The target was an RCK C-terminal domain-containing protein from unclassified Nitrospirota.

Target sequence: MHEAELPGVGRKFWIHTDAGEKVTIIRHSAGKREVYRFQKGEEFPSSVIELSEEEAREAGAVLSGEFRLRTVERMDVIVKEMSLEWVKVETGSHADGRTIRDLAIRTKTGVSILAILREDLCIPGPESSEVLKGDDVLLVIGRPEHHKRFRKVLAGE

Starting minibinder sequence: MSEREELERLIRRFERWKKYLVRKLKELGGERLARFFDQLFDYLVRALRNVKDPEDRDMLIEIIKALFIEFLDIIQELERRRRRRRRRRRRRRR

Predicted starting complex, target first:
Amino acid sequence: MHEAELPGVGRKFWIHTDAGEKVTIIRHSAGKREVYRFQKGEEFPSSVIELSEEEAREAGAVLSGEFRLRTVERMDVIVKEMSLEWVKVETGSHADGRTIRDLAIRTKTGVSILAILREDLCIPGPESSEVLKGDDVLLVIGRPEHHKRFRKVLAGE
Amino acid sequence: MSEREELERLIRRFERWKKYLVRKLKELGGERLARFFDQLFDYLVRALRNVKDPEDRDMLIEIIKALFIEFLDIIQELERRRRRRRRRRRRRRR
């Protein structure tokens, strides 16, 4: 890709396609994009498309495959590498009576507590100051290998 | 269609699924789990509506999907257990 500054306007970018066409993009400093298509051997554009900054972001993600690929890759990574598990806090255990903060140093494992099921209560997204209690059931998300380490931390190991 | 409109359509679809799962859990005697799921889902949807970063939004969507899968598995297990109890009761009577 080639580029040049357009003083007072923005930046100009261009590429030549394998089919012999030229695509020129002017990225205005105000955020607007203009996309010019030049057919093979032509000095004048055959079409001009104006895009807002947001429209350009959407089109760019689709054109690069980055939007679908990033979404799919992140989804695949989350689904394949992360699992939900239910972990009970045993009465009298190390974690019983300690805050999530107190345990965090020992739980540098990548496991997140999504919610606490306490009797009939759901405590979603608990703050680090939340005190864990015996018989709490924690719904956690993390990589499978991190769950073992998380359980060890809850037990004081 | 705007990103906001697409997100709200997704949320409405998630809400229909949530209503279905809550009803199924209640029918199978899982009232406690139904309330837990309902409250956690409402929390995650509020977070999803307020998130600005597209990467965080996508992560929240995946967490919600994982939650649905987990609770579907729970429902299937509860249904299997109910069917087995009904079969054992019929055998004892006969």
């Amino acid at each position: 890709m080639h580029e040049a500054e357009l003083p007072g306007v923005g930046r100009k970018f261009w590429i030549h396609t394998d089919a012999g066409e030229k695509v020129t993009i002017i990225r205005h400093s105000a955020g607007k994009r203009e996309v010019y298509r030049f057919q093979k051997g032509e000095e004048f554009p055959s079409s001009v498309i104006e895009l807002s900054e947001e429209e350009a972001r959407e089109a760019g993600a689709v054109l690069s495959g980055e939007f679908r690929l990033r979404t799919v890759e992140r989804m695949d990574v989350i689904v394949k590498e992360m699992s939900l598990e239910w972990v009970k806090v045993e009465t009298g255990s190390h974690a019983d009576g300690r805050t999530i903060r107190d345990l965090a140093i020992r739980t540098k494992t990548g496991v997140s507590i999504l919610a606490i099921l306490r009797e009939d209560l759901c405590i979603p997204g608990p703050e680090s100051s939340e005190v864990l209690k015996g018989d709490d059931v924690l719904l956690v998300i993390g990589r499978p290998e991190h769950h073992k380490r998380f359980r060890k931390v809850l037990a004081g190991e | 269609m705007s990103e906001r409109e697409e997100l709200e359509r997704l949320i409405r679809r998630f809400e229909r699924w949530k209503k279905y799962l809550v009803r199924k859990l209640k029918e199978l005697g899982g009232e406690r789990l139904a309330r837990f799921f309902d409250q956690l889902f409402d929390y995650l949807v509020r977070a999803l509506r307020n998130v600005k970063d597209p990467e965080d939004r996508d992560m929240l969507i995946e967490i919600i999907k994982a939650l649905f899968i987990e609770f579907l598995d729970i429902i299937q297990e509860l249904e299997r257990r109910r069917r087995r109890r009904r079969r054992r009761r019929r055998r004892r009577r006969r």

All structures and binding effects here were computed, and only experiments could confirm them.

The variant containing L to Y at position 40 and Y to L at position 43 was predicted to bind much more loosely than the starting design, the initial reference. In the binder's second helix, L40 had packed against target A115, and Y43 against target P124 and G125. The variant could not be placed reliably, so neither edit could be blamed alone.

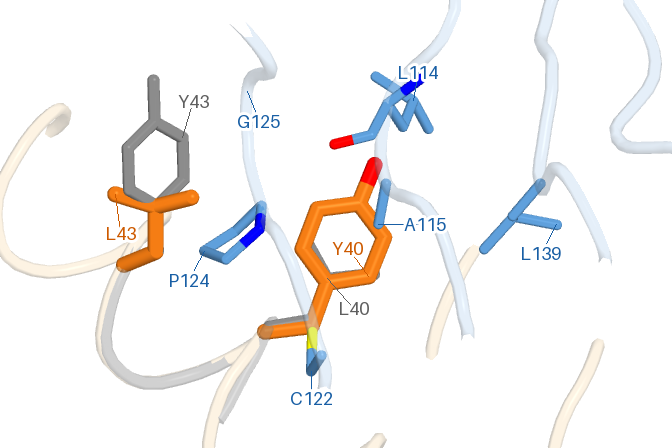
L to Y at 40 and Y to L at 43 on the reference pose near target A115, P124 and G125, with old side chains gray, new ones orange and target residues blue. Each close-up shows one of several predicted models, with close polar atoms joined by dashes; the text follows the consensus of the predictions, so the two can differ.

Calculations indicated that Q to T at position 39, with R to P at position 92, favored complex formation. Binder Q39 had packed against target C122 and hydrogen-bonded to its backbone. T39 gave up that bond but touched both C122 and P124, suggesting that compact packing suited this spot. The pose shifted, adding target I141 to binder I63's partners. Loop position 92 made no lasting contact either way, though its share was not isolated. This variant became the reference.

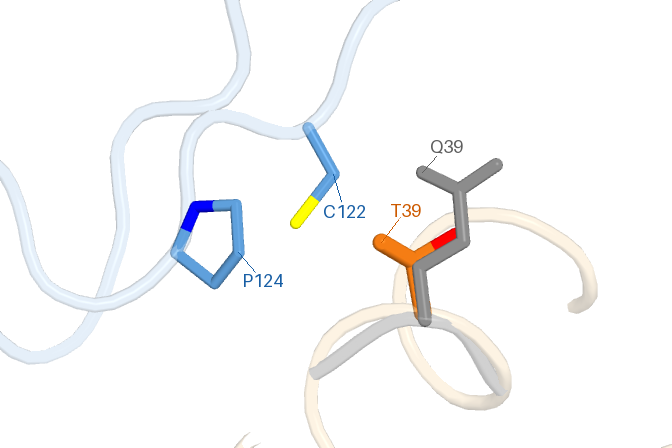
Q to T at 39 beside target C122 and P124, with the old binder laid onto the new pose.

When R to Q at position 9 and I to R at position 69 were introduced, predicted binding weakened sharply. Binder R9, in the first helix, had no regular target partner, while I69, in the third, lay against target M75. No dependable pose emerged, possibly because a charged arginine suited that nonpolar contact poorly.

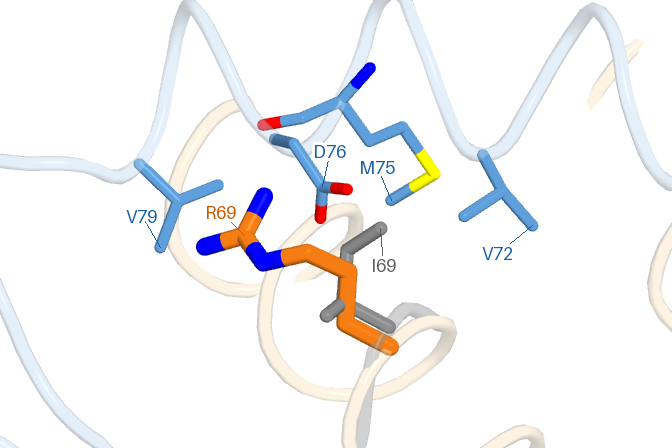
I to R at 69 on the reference pose, near target V72, M75 and V79.

In the variant with A to I at position 66 and L to K at position 67, the modelled interaction was greatly weakened. In the third helix, A66 had rested on target V79 and L84, and L67 had grazed target L84 and L139. The variant found no convincing placement. Burying lysine among leucines may have been costly, as may the branching of isoleucine near the backbone.

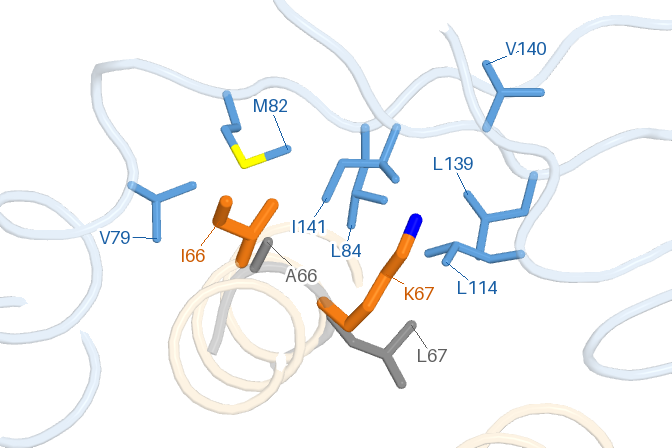
A to I at 66 and L to K at 67 on the reference pose, near target V79, L84 and L139.

Against the reference, L to M at position 40 with I to H at position 69 was computed to be strongly negative for binding. Binder L40 had contacted target A115 and P124, and I69 had contacted target M75. The complex could no longer be modelled with confidence. Methionine's different shape or histidine's polarity could have disturbed these nonpolar contacts.

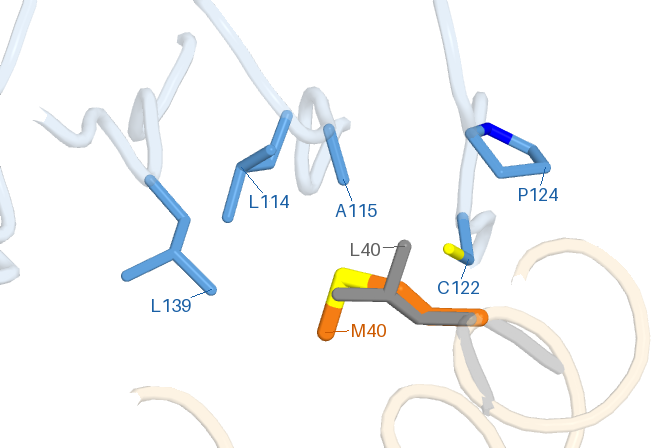
L to M at 40 on the reference pose, near target A115, C122 and P124.

The sequence containing I to Q at position 63 and E to L at position 70 was predicted to bind far more loosely. In the third helix, I63 had nestled against target L114 and I141, while E70 had packed on target L84 and W86 and hydrogen-bonded to W86. No reliable pose remained. Plausibly, glutamine was too polar for the first site, or leucine's inability to make the hydrogen bond hurt the second.

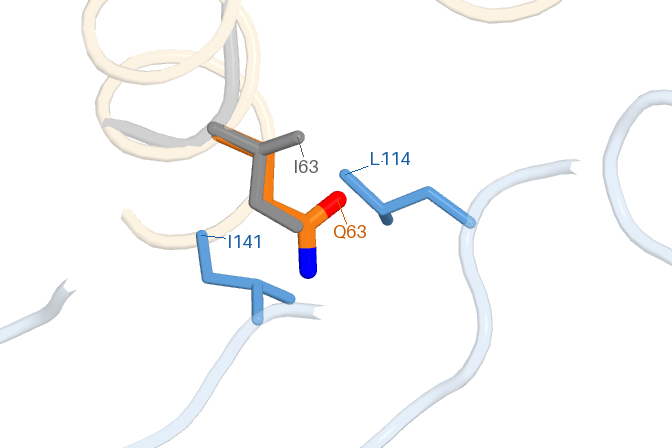
I to Q at 63 on the reference pose, beside target L114 and I141.

Calculations indicated that L to Y at position 40, with E to M at position 62, strongly disfavored complex formation. Binder L40 had sat against target A115 and P124, and E62 against target I78. The variant's placement was uncertain. Both variants carrying Y40 had fared badly, hinting that the ring was too bulky, although it was never tested alone.

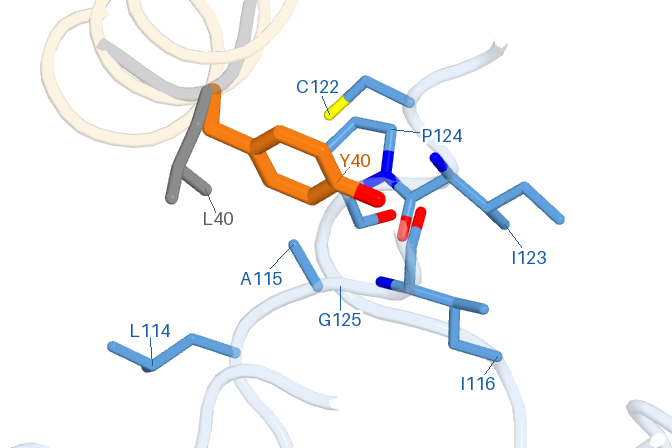
L to Y at 40 on the reference pose, near target A115, C122 and P124.

With L to V at position 33 and E to D at position 70 introduced, expected binding fell steeply. The pose moved, and binder V33, in the second helix, lacked leucine's light touch on target W86. Binder D70 kept the L84 contact and the hydrogen bond to W86 but no longer packed against that ring. Glutamate's extra carbon may therefore have mattered alongside its acidic tip.

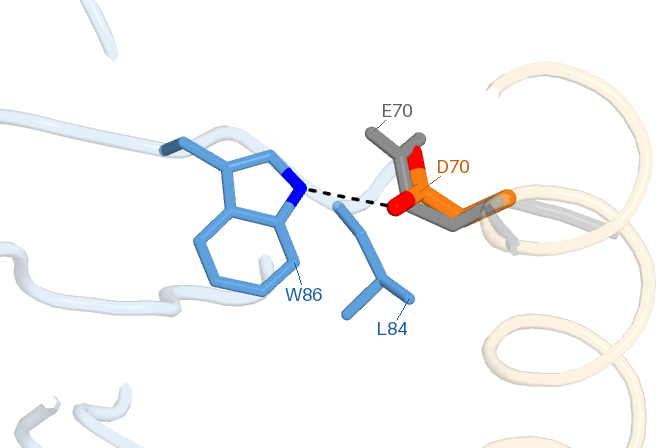
E to D at 70 beside target L84 and W86, with the old binder laid onto the new pose.

In the variant with K to I at position 65 and A to L at position 66, the predicted interaction was strengthened. Binder K65 had leaned on target I78, whereas I65 met target M75 in a shifted pose. Binder L66 retained alanine's contacts with V79 and L84 and also reached M82. Together, the edits probably covered this hydrophobic patch more fully. The variant became the reference.

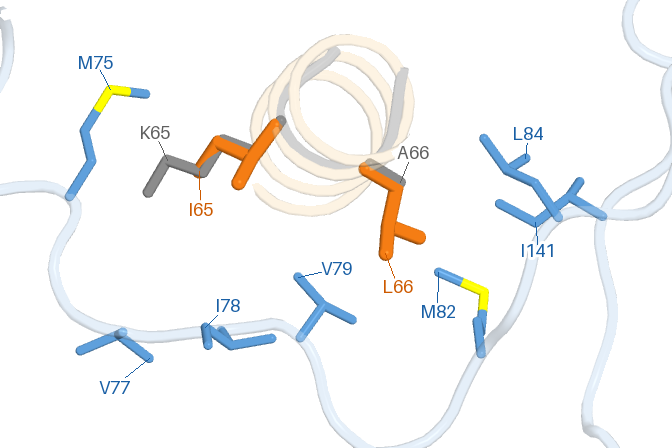
K to I at 65 and A to L at 66, near target M75, I78, V79, M82 and L84.

The computed outcome of F to L at position 36 with I to L at position 69 was strongly negative for binding. From the second helix, F36 had spanned target W86, A115, L117, C122 and L139. L36 reached only W86 and C122, apparently too small for the site. Binder position 69 lost a faint contact with target F67. As the pose shifted, binder L66 gained target I141 and binder L40 left P124.

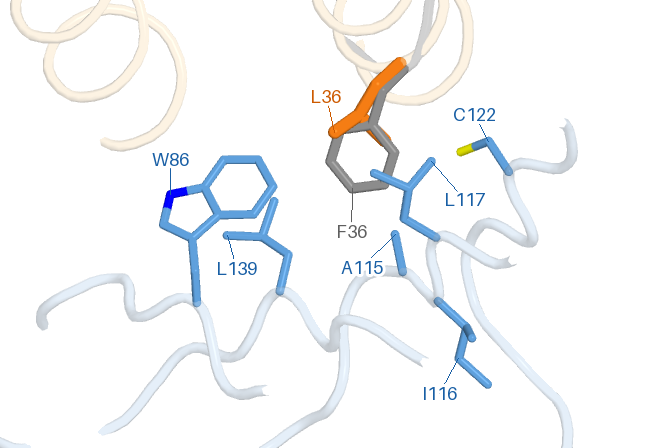
F to L at 36 among target W86, A115, L117, C122 and L139.

The sequence containing W to F at position 17 and I to A at position 74 was predicted to bind more loosely. Binder W17, in the first helix, had packed on target L69, and I74, in the third, had brushed target W86. Neither smaller replacement held a contact in the altered pose, suggesting that side-chain reach mattered at the edges too.

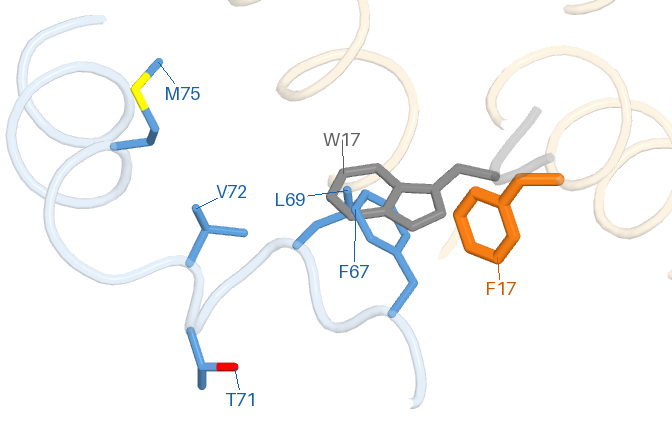
W to F at 17, near target F67, L69 and V72.

Calculations indicated that F to I at position 36, with F to Y at position 68, heavily disfavored complex formation. Of F36's target partners, I36 kept only L117, and binder Y68 lost a marginal touch on target F67. The binder shifted, its L66 gaining I141 and its R32 losing L117. Like leucine, isoleucine seemed unable to replace the broad aromatic ring.

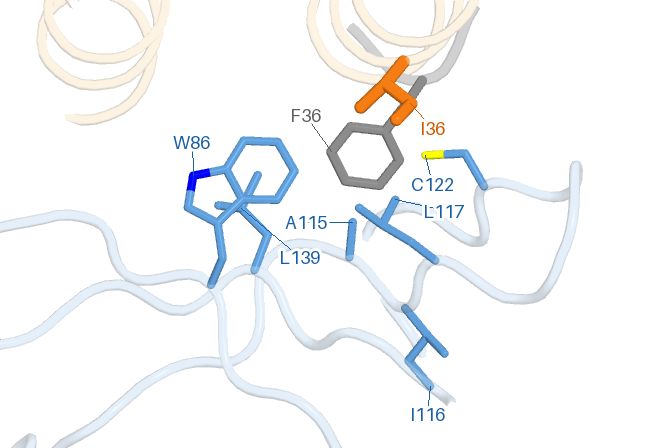
F to I at 36 among target W86, A115, L117, C122 and L139.

When Y to W at position 20 and L to I at position 67 were introduced, modelled binding weakened. Position 20, in the first helix, made no persistent target contact with either ring. Binder I67 skimmed target L84 and L114 instead of L84 and L139, and L40 lost target P124. The change in branching may have nudged the binder into a poorer fit.

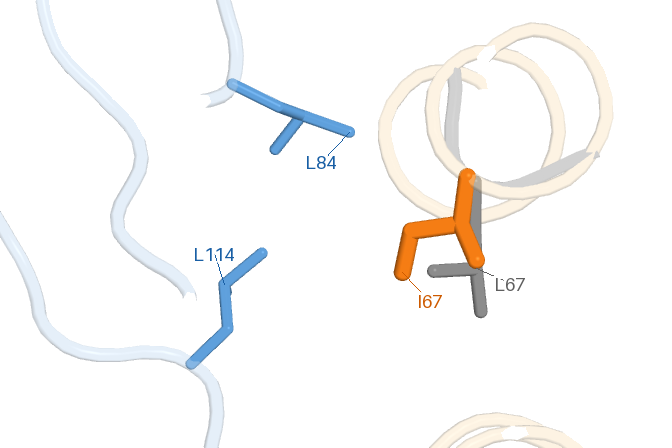
L to I at 67 beside target L84 and L114, with the old binder laid onto the new pose.

In the variant with E to Y at position 70 and F to M at position 71, the computed interaction was severely weakened. Both original third-helix residues had packed against target W86, with E70 also hydrogen-bonding to it and touching L84. No trustworthy pose was found, perhaps because the edits remade both contacts with the tryptophan at once.

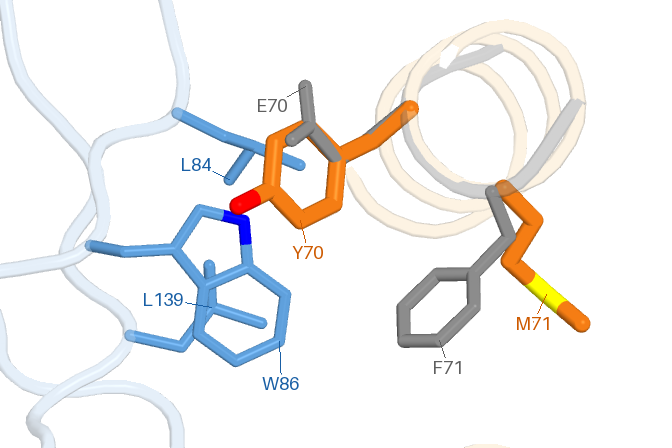
E to Y at 70 and F to M at 71 on the reference pose, near target L84, W86 and L139.

Compared with the reference, R to Y at position 13 with G to N at position 30 was computed to be positive for binding. Neither binder position, in the first helix and a loop respectively, contacted the target consistently before or after. The pose shifted, but the contacts did not explain the gain. This variant became the reference.

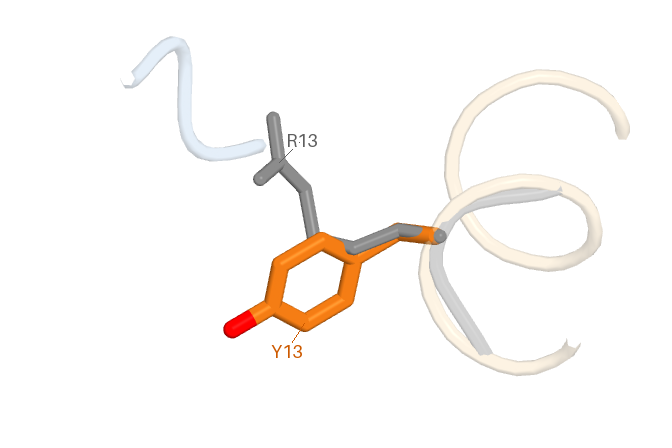
R to Y at 13, with the old binder laid onto the new pose and no target residue close enough to draw.

The sequence containing L to V at position 67 and E to N at position 70 was predicted to bind more loosely. Binder V67 traded a light touch on target L139 for one on L114. Binder N70, like aspartate, kept L84 and the W86 hydrogen bond without packing on the ring, again suggesting insufficient length. In the shifted pose, binder L40 lost target P124 and I61 lost target M75. The reference stayed unchanged.

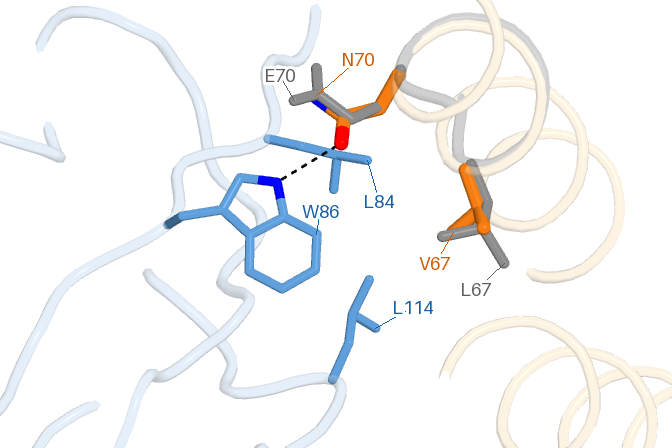
L to V at 67 and E to N at 70 near target L84, W86 and L114, with the old binder laid onto the new pose.

The best design carried Y13, N30, T39, I65, L66 and P92. Its interface was modelled confidently, and it was predicted to bind far better than the start.

Final sequence: MSEREELERLIRYFERWKKYLVRKLKELGNERLARFFDTLFDYLVRALRNVKDPEDRDMLIEIIILLFIEFLDIIQELERRRRRRRRRRRRPRR

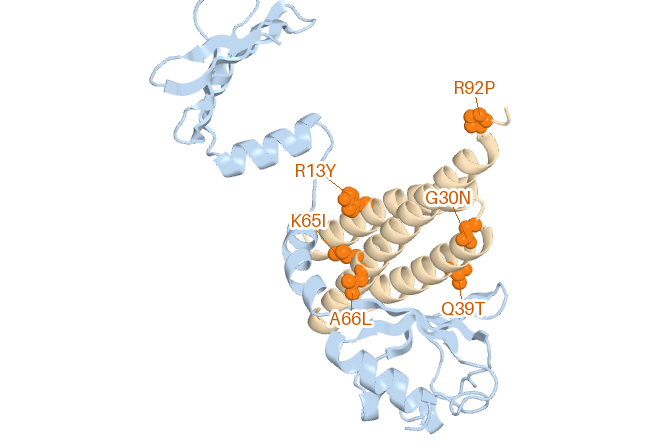
The whole final complex, with the target pale blue, the binder pale orange and side chains differing from the start as orange spheres.

The predictions favored a largely hydrophobic interface carried by the binder's second and third helices, though paired edits left each position's preference an inference. On the second helix, they favored aromatic F36 amid target W86, A115, L117, C122 and L139, with compact T39, aliphatic L40 and aromatic Y43 around target P124. Binder R32 added a hydrogen bond to the target's E119 backbone and a salt bridge to D120.

On the third helix, they favored aliphatic I63 against target L114 and I141, I65 against M75 and V79, and L66 against V79, M82 and L84. Target W86 was best served by binder F71 and E70, a glutamate long enough to both pack and hydrogen-bond. The predictions argued against aliphatic replacements at 36, tyrosine or methionine at 40, polar or charged residues at 63, 67 and 69, and shorter side chains at 70. Even conservative substitutes for binder L67 and I69 appeared only in variants expected to bind less well.